# Side-chain changes in a nanobody against glutamyl-tRNA synthetase

The target is glutamyl-tRNA synthetase from Mycoplasmatota.

Target sequence: MKIKFKSTIFQNDNENQIEFTAPVEVVNDGEFEILSFNEPSKNVANRIEISQQRINIFAGPTTIYLILDKNQTALNLFELMTPEGVGRELEFYTQVIDYKFENLKEYFFEYELFQKVNNDKLVMGNFKITLTIEN

Starting nanobody, numbered sequentially rather than by an antibody scheme: QVQLVESGGGSVQAGGSLRLSCAASGVTKDIYRVGWFRQAPGKQREFVAAIKVSSRKTYYADSVKGRFTITRDNAKNTMYLQMDSLKPEDTAVYYCNALGVFDEFDIQDYWGQGTQVTVSS

This is the structural model for those sequences.
């Protein structure tokens, strides 16, 4: 069983694309369909949990939470180290712009990643992701 | 693989001015935000100012709004903080910061070494 991963990344008025195919393990656990695979160029473990209400993405040290409600944002915390070796948290927000799930084997979602700086939105990027599960 | 080098710190009397510079080198194309933070002795590091690379929109902490101006020279990959009407409470180590998003899963945070600003009354 294979997953085809496509991502279109729009940032700094530039568009980049990532595409790969990898072996995937698919498990159902409660409300989630869980997709586990390794990104082949960097050999980074990926886990994507998909339900009707949310998507959780774990890619190496990075976690992205998505709420499948276009009127909501999700808070994401990313822990970084200062030069002094003290941990700090960065707050990032995700807002789903669009999503479409077809036949439970094809998933499309688009989201915006942003920070809030003094009550102002600072957009970090826009991401369009397509996942296709193939036998 | 981004390096930040700060300069321009020093000592000044209250009401004076200083200009900080932060030169960025390395692979900078995926940096979306650059900015300044400061840390006084015994306090947490706090946000001062930021600029979004693509739009050049600026952001300021309330404590510095109207006195500090952040700018960026895209051709030189250099950011500046003009600090006017300086007060003793502005005394701190000032750190240049850059944030990059290299793909949806690769977010990286870069810091300079810090430069001391001292404002005497």
């Amino acid at each position: 069983m294979k997953i085809k991963f496509k991502s279109t990344i729009f940032q700094n008025d530039n568009e980049n694309q990532i595409e790969f195919t990898a072996p995937v393990e698919v498990v159902n656990d409660g409300e989630f369909e869980i997709l586990s695979f390794n990104e082949p160029s960097k050999n980074v473990a990926n886990r994507i949990e998909i339900s009707q209400q949310r998507i959780n993405i774990f890619a190496g040290p990075t976690t992205i939470y998505l709420i499948l409600d276009k009127n909501q944002t999700a808070l994401n915390l990313f822990e970084l180290m200062t030069p002094e070796g003290v941990g700090r948290e960065l707050e990032f927000y995700t807002q789903v712009i669009d999503y479409k799930f077809e036949n439970l084997k094809e998933y499309f979602f688009e989201y915006e990643l942003f920070q809030k700086v003094n009550n102002d939105k600072l957009v970090m990027g826009n991401f369009k992701i397509t996942l296709t599960i193939e036998n | 693989q981004v390096q930040l080098v700060e300069s321009g710190g020093g000592s000044v009397q209250a009401g004076g001015s200083l200009r900080l510079s932060c030169a960025a080198s390395g692979v900078t194309k995926d940096i979306y935000r650059v900015g300044w933070f400061r840390q006084a002795p015994g306090k947490q590091r706090e946000f001062v100012a930021a600029i979004k690379v693509s739009s050049r929109k600026t952001y300021y902490a309330d404590s510095v709004k109207g006195r500090f101006t952040i700018t960026r020279d895209n051709a030189k990959n250099t950011m500046y903080l003009q600090m006017d009407s300086l007060k003793p409470e502005d005394t701190a180590v000032y750190y240049c910061n850059a944030l990059g998003v290299f793909d949806e899963f690769d977010i990286q945070d870069y810091w300079g070494q810090g430069t001391q600003v001292t404002v005497s009354s």

Every structure here, and every gain, loss or tie, is a computational estimate rather than a measurement.

## Leucine in place of Val53

Against the starting design, our first incumbent, leucine in place of Val53 is predicted to make a poorer binder. This CDR2 valine only grazes target Asn12, and the variant has no reliable modelled pose. So marginal a contact does not explain the loss. Valine stays.

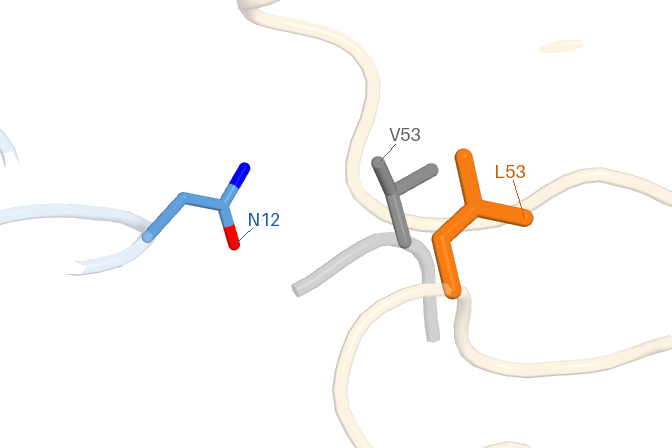
Leucine (orange) in place of the binder's Val53 (gray), beside target Asn12 (blue). Only one of the repeated predictions is pictured each time, with dashes for its possible hydrogen bonds; the description keeps to bonds found in a majority of the models.

## Asparagine in place of Lys57

Asparagine in place of Lys57, also in CDR2, brings a predicted loss of affinity. The lysine lies at the edge of contact with target Asp120, and the variant cannot be placed with confidence. Removing a positive charge near a carboxylate may cost some attraction. Lysine is kept.

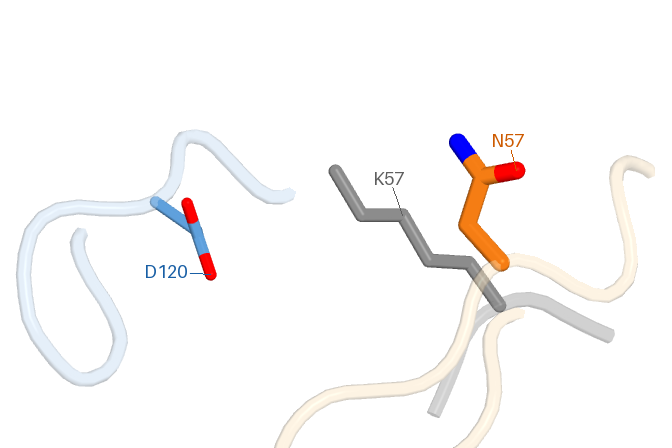
Asparagine in place of the binder's Lys57, near target Asp120.

## Isoleucine in place of Tyr32, asparagine in place of Phe105

With isoleucine in place of Tyr32 and asparagine in place of Phe105, the interface is expected to be less stable. In CDR1, Tyr32 hydrogen-bonds to target Gln115 and rests against Leu122 and Met124. In CDR3, Phe105 meets target Phe5 and Ala59 while its backbone bonds to Thr62. The new pose is uncertain, but losing both rings plausibly sacrifices hydrophobic packing. The incumbent stands.

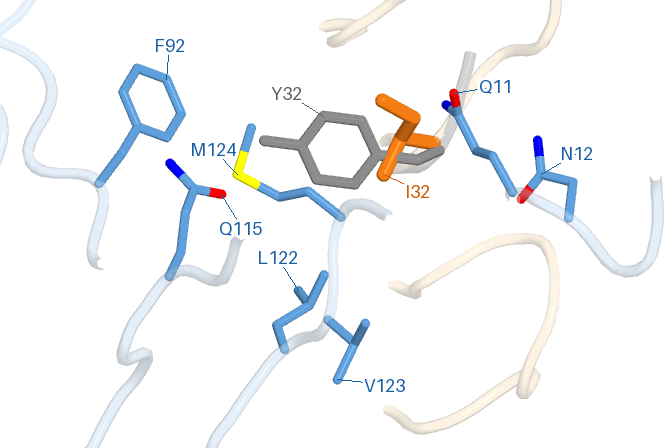
Isoleucine in place of the binder's Tyr32, overlaid on the earlier pose near target Gln115, Leu122 and Met124.

## Histidine in place of Tyr32, valine in place of Phe105

Once histidine replaces Tyr32 and valine replaces Phe105, the binder is predicted to be weaker. Histidine retains a polar ring and valine is hydrophobic, but both may be too short to reach the original partners. No dependable pose emerges, and neither change can be blamed alone. Both are dropped.

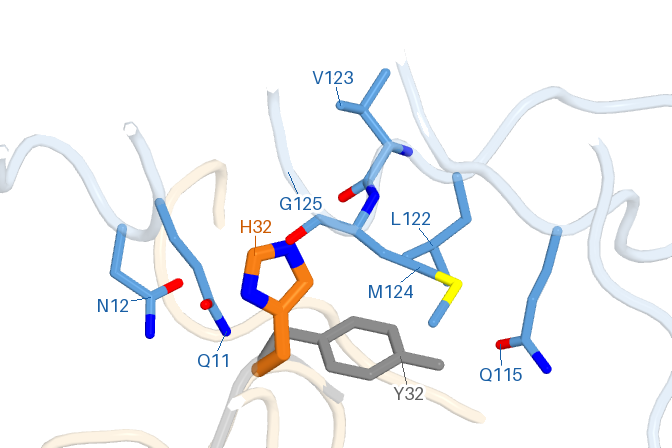
Histidine in place of the binder's Tyr32, overlaid on the earlier pose near target Gln115, Leu122 and Met124.

## Arginine in place of Tyr59, tryptophan in place of Glu104

Arginine in place of Tyr59 with tryptophan in place of Glu104 leaves predicted binding about unchanged. In CDR2, Tyr59 covers target Val117, Asp120 and Leu122 and bonds to the Lys121 backbone, whereas arginine finds no lasting partner. In CDR3, tryptophan gives up glutamate's hydrogen bond to target Ser7, keeps Phe127, and adds Phe5, Ile48, Ile57 and Ile129. New packing in one loop may offset losses in the other. The incumbent is retained.

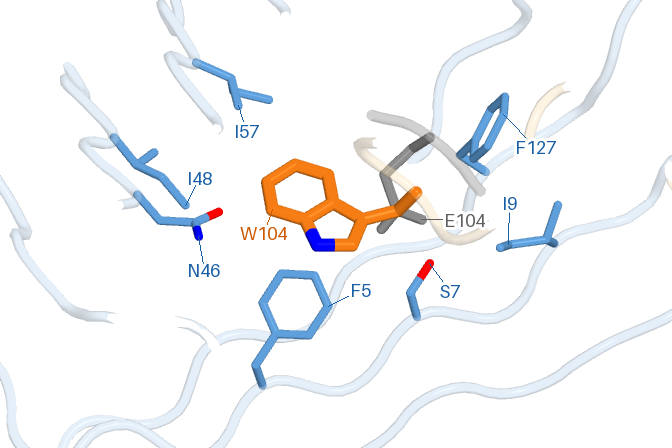
Tryptophan in place of the binder's Glu104, among target Phe5, Ser7, Ile48, Ile57 and Phe127.

## Tryptophan in place of Ser54

Tryptophan in place of Ser54 lowers predicted affinity. The small CDR2 serine sits against target Asn12, in a loop where a bulky indole may not fit. Without a trustworthy pose, crowding remains an inference. Serine stays.

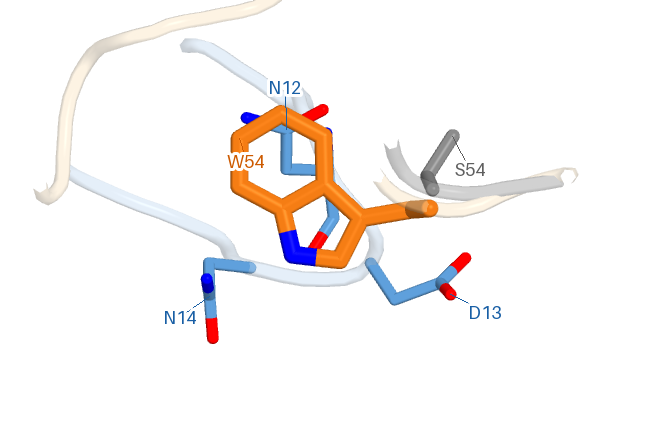
Tryptophan in place of the binder's Ser54, overlaid on the earlier pose beside target Asn12, Asp13 and Asn14.

## Histidine in place of Asn97, asparagine in place of Leu99

With histidine in place of Asn97 and asparagine in place of Leu99, the modelled interface is less stable. In CDR3, Asn97 only brushes target Arg88, while Leu99 leans on target Leu90. Making that hydrophobic contact polar could be costly, although the pose is unresolved and the two effects cannot be separated. Neither change is kept.

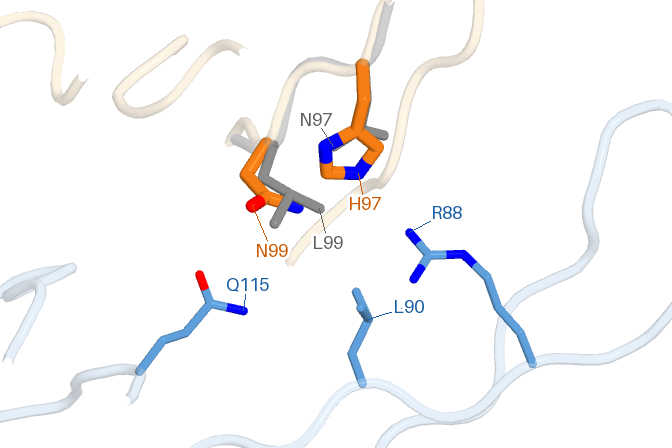
Histidine and asparagine in place of the binder's Asn97 and Leu99, overlaid on the earlier pose near target Arg88 and Leu90.

## Leucine in place of Val101

Once leucine takes the place of Val101, the binder is predicted to be much tighter. This CDR3 position keeps its backbone hydrogen bond to target Gln11 and its contacts with Met124 and Phe127, and now also packs against Gln11 and Leu113. Nearby, binder Phe105 gains target Ile64, and binder Ile107 gains target Leu90. One extra carbon may help seat the whole loop on these hydrophobic strands. This design becomes the incumbent.

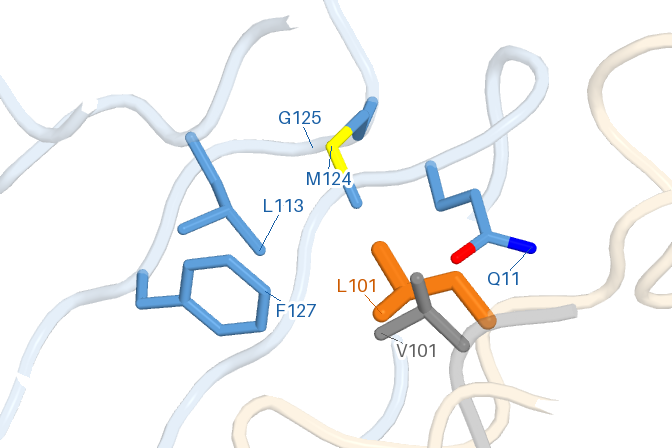
Leucine in place of the binder's Val101, among target Gln11, Leu113, Met124 and Phe127.

## Serine in place of Asp30

Against the new incumbent, serine in place of Asp30 is predicted to make a far poorer binder. This CDR1 residue bonds to target Gln11 through its backbone, which serine could also do. The variant has no reliable pose, and the contacts leave the loss unexplained. Aspartate stays.

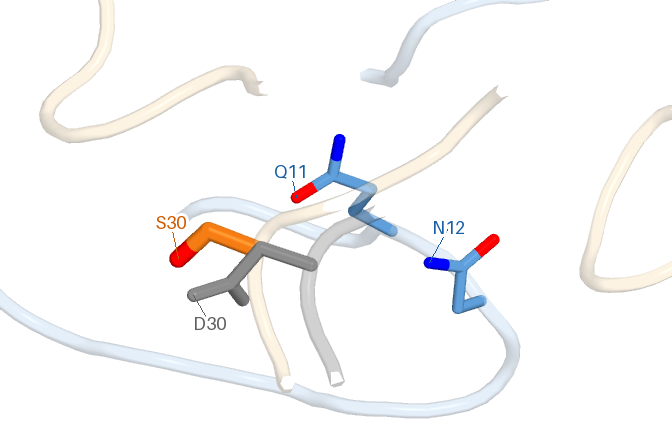
Serine in place of the binder's Asp30, near target Gln11 and Asn12.

## Isoleucine in place of Leu101

Isoleucine in place of Leu101 brings a large predicted loss of affinity. Leucine fits among target Gln11, Leu113, Met124 and Phe127, yet its isomer yields no convincing pose. Because the two share size and hydrophobicity, side-chain shape is the likely difference. Leucine is retained.

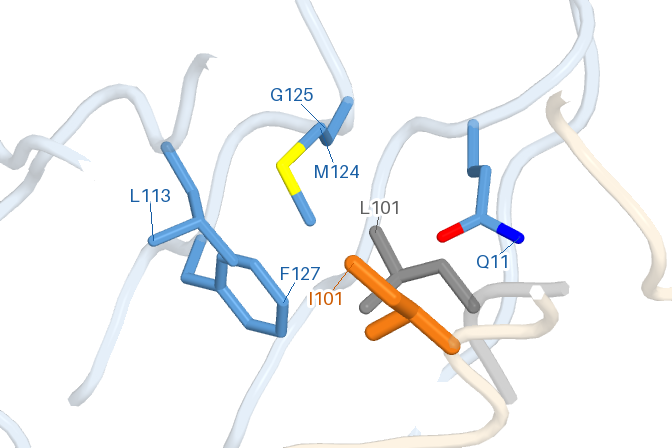
Isoleucine in place of the binder's Leu101, among target Gln11, Leu113, Met124 and Phe127.

## Tyrosine in place of Arg33

With tyrosine in place of Arg33 in CDR1, the interface is expected to be much less stable. The change removes a positive charge near target Arg88 and preserves contact with Leu122, but forfeits a hydrogen bond to Gln115. Binder Tyr59 and Asp62 also lose their bonds to target Lys121 and Asn118. These losses apparently outweigh any relief of repulsion, so arginine stays.

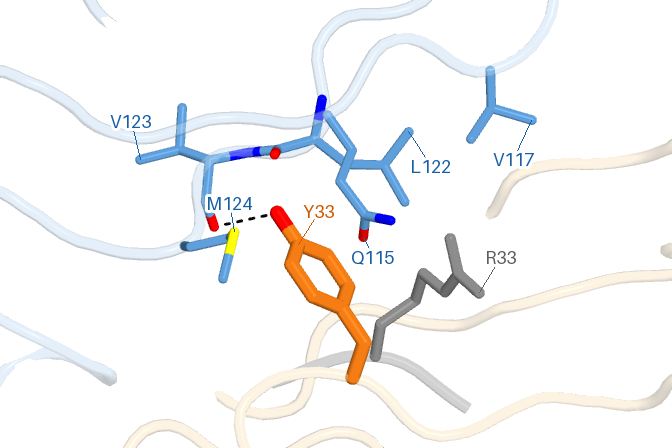
Tyrosine in place of the binder's Arg33, near target Gln115 and Leu122.

## Glutamate in place of Lys52, tyrosine in place of Phe102

Once glutamate replaces Lys52 and tyrosine replaces Phe102, predicted binding is far weaker. In CDR2, glutamate still touches target Leu122 but cannot donate lysine's hydrogen bond to the Val123 backbone. In CDR3, Phe102 hardly reaches target Ile9, and tyrosine holds no consistent contact. Binder Asp62 also loses its bond to target Asn118. The missing bonds may matter, but neither change is tested alone. Both are discarded.

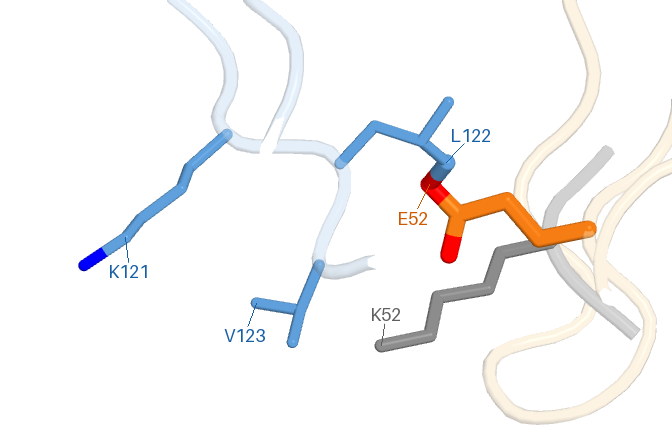
Glutamate in place of the binder's Lys52, beside target Lys121, Leu122 and Val123.

## Threonine in place of Ser54, arginine in place of Leu99

Threonine in place of Ser54 with arginine in place of Leu99 is predicted to leave a much poorer binder. Threonine adds bulk beside target Asn12, and arginine puts a charge where leucine met target Leu90. Either could be unfavorable, and there is no firm pose to distinguish them. The incumbent stands.

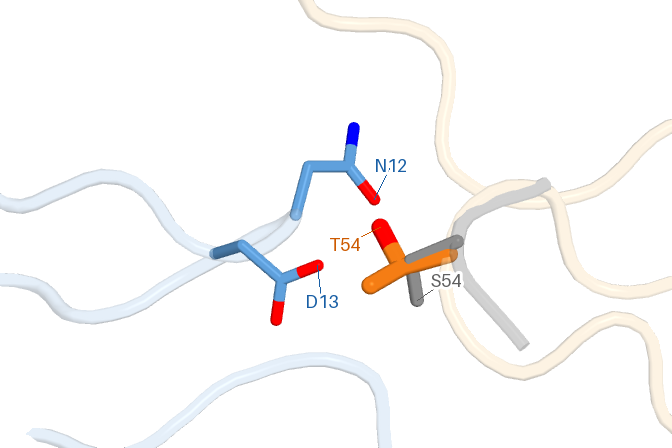
Threonine in place of the binder's Ser54, overlaid on the earlier pose beside target Asn12 and Asp13.

## Glutamine in place of Tyr32, valine in place of Leu101

Glutamine in place of Tyr32 with valine in place of Leu101 gives roughly equal predicted affinity. Glutamine keeps only target Met124, while valine holds the backbone bond to target Gln11 and touches Leu113 and Met124, but not Phe127. Binder Leu99 gains target Met124, although binder Asp30 and Phe105 lose their backbone bonds.

The contacts do not readily explain a tie. Since leucine earlier outperformed valine, the value of binder position 101 seems to depend on its neighbors. The incumbent keeps Tyr32 and Leu101.

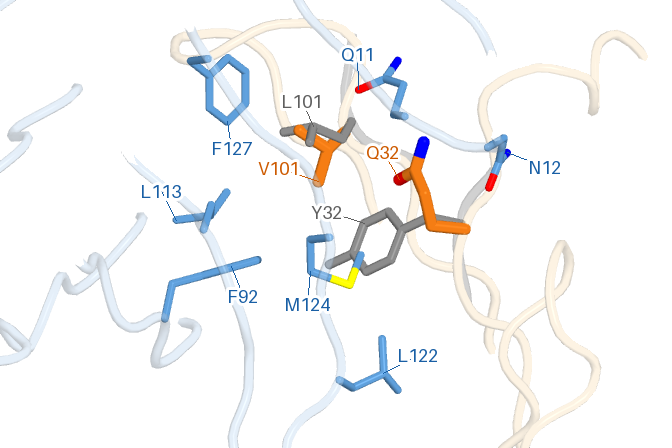
Glutamine and valine in place of the binder's Tyr32 and Leu101, near target Gln11, Leu113, Met124 and Phe127.

## Glutamate in place of Lys29, arginine in place of Tyr59

With glutamate in place of Lys29 and arginine in place of Tyr59, the computed interface is far less stable. Lys29 in CDR1 merely skims target Asn12, whereas Tyr59 lies across target Val117, Asp120, Lys121 and Leu122. Losing that ring without compensation is a plausible cause, but the pose is uncertain and the charge reversal may contribute. Neither change survives.

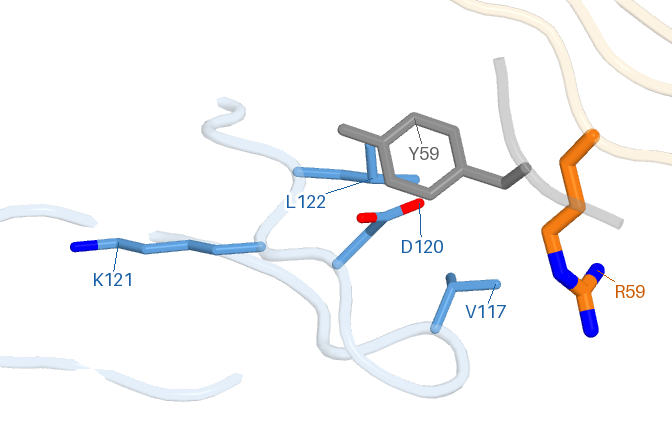
Arginine in place of the binder's Tyr59, near target Val117, Asp120, Lys121 and Leu122.

## Phenylalanine in place of Glu104

Once phenylalanine takes the place of Glu104, the binder is predicted to be much weaker. The ring reaches target Phe5 but abandons the Ser7 hydrogen bond and, unlike tryptophan earlier, the Phe127 contact. Binder Asp62 loses its bond to target Asn118, and a new salt bridge from binder Asp103 to target Lys42 apparently cannot compensate. The change is dropped.

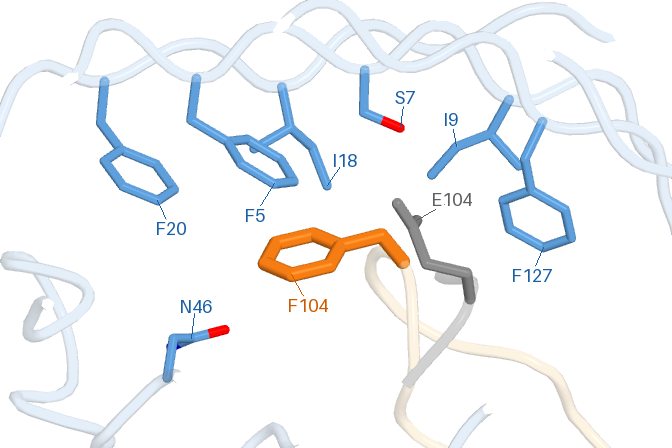
Phenylalanine in place of the binder's Glu104, near target Phe5, Ser7 and Phe127.

## Glutamine in place of Glu104, tyrosine in place of Phe105

Against the incumbent, glutamine in place of Glu104 with tyrosine in place of Phe105 is predicted to make a better binder. Glutamine keeps target Ser7 and Phe127 and adds Ile9. Tyrosine preserves packing against target Ile57, Ala59 and Ile64 and the backbone bond to Thr62. Binder Asp103 pairs with target Lys42, though binder Leu99, Leu101 and Ile107 shed some packing.

A neutral amide may suit this largely hydrophobic patch better than a carboxylate, but the credit belongs to the pair. Both changes enter the incumbent.

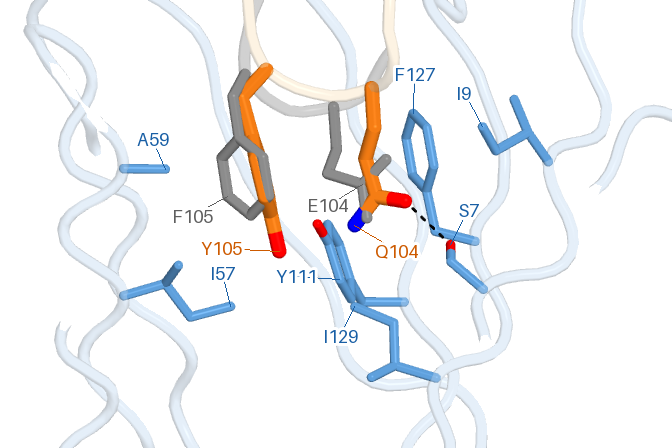
Glutamine and tyrosine in place of the binder's Glu104 and Phe105, near target Ser7, Ile9, Ile57, Ala59 and Phe127.

## Glutamate in place of Asp109

Glutamate in place of Asp109 brings a predicted gain in affinity. Both CDR3 side chains rest against target Leu80 and form a salt bridge with Arg88, so the partners alone do not explain it. The extra methylene may allow the charges to meet with less strain. The change is carried forward.

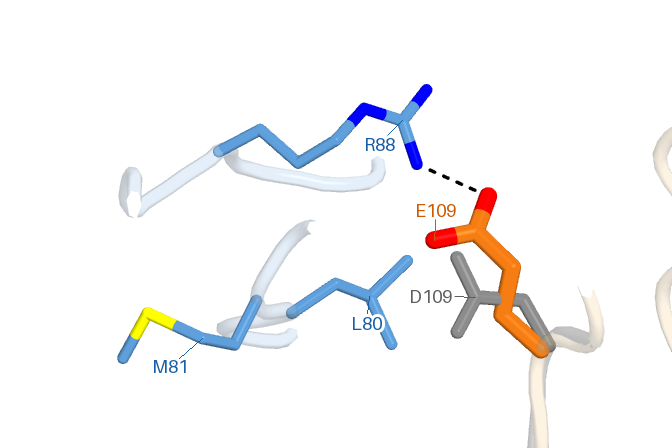
Glutamate in place of the binder's Asp109, beside target Leu80, Met81 and Arg88.

## The resulting design

The best design overall carries Leu101, Gln104, Tyr105 and Glu109, all in CDR3. Its interface is modelled with confidence, and it is predicted to bind far better than the starting nanobody.

Final sequence: QVQLVESGGGSVQAGGSLRLSCAASGVTKDIYRVGWFRQAPGKQREFVAAIKVSSRKTYYADSVKGRFTITRDNAKNTMYLQMDSLKPEDTAVYYCNALGLFDQYDIQEYWGQGTQVTVSS

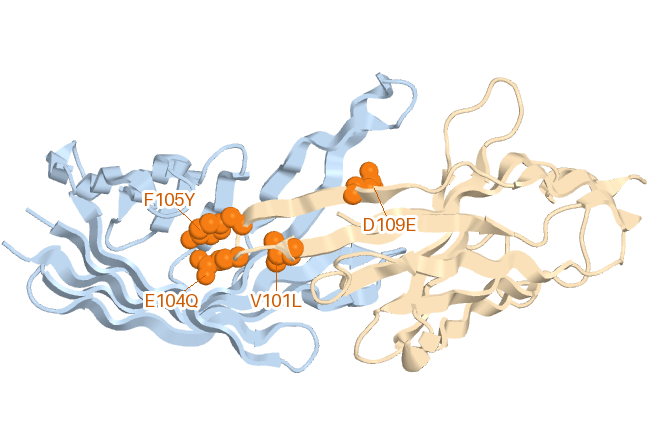
The final complex, with the target pale blue, the binder pale orange and the changed side chains as orange spheres.

## What this target wants from a binder

The predictions favor a CDR3 fitted to the target's hydrophobic strands. That means leucine at binder position 101 against target Met124 and Phe127, although valine does about as well when paired with binder Gln32. It also means a neutral hydrogen-bonding side chain at 104 for target Ser7, together with an aromatic ring at 105, and the longer acid at 109 for target Arg88.

Around target Gln115 to Met124, the predictions favor keeping the binder's Arg33, Lys52, Tyr59 and, in most designs, Tyr32, which combine packing with polar groups. The bond from framework Asp62 to target Asn118 also looks worth protecting, since it disappears in several much poorer designs.

In the binder, they disfavor isoleucine at 101, phenylalanine at 104, tyrosine at 33 and bulk at 54. On the evidence of paired changes only, they also disfavor polar residues at 99 and shrinking 32 and 105 together. Even Asp30, Val53 and Lys57, whose side chains initially seem to do little, are predicted to be better left alone.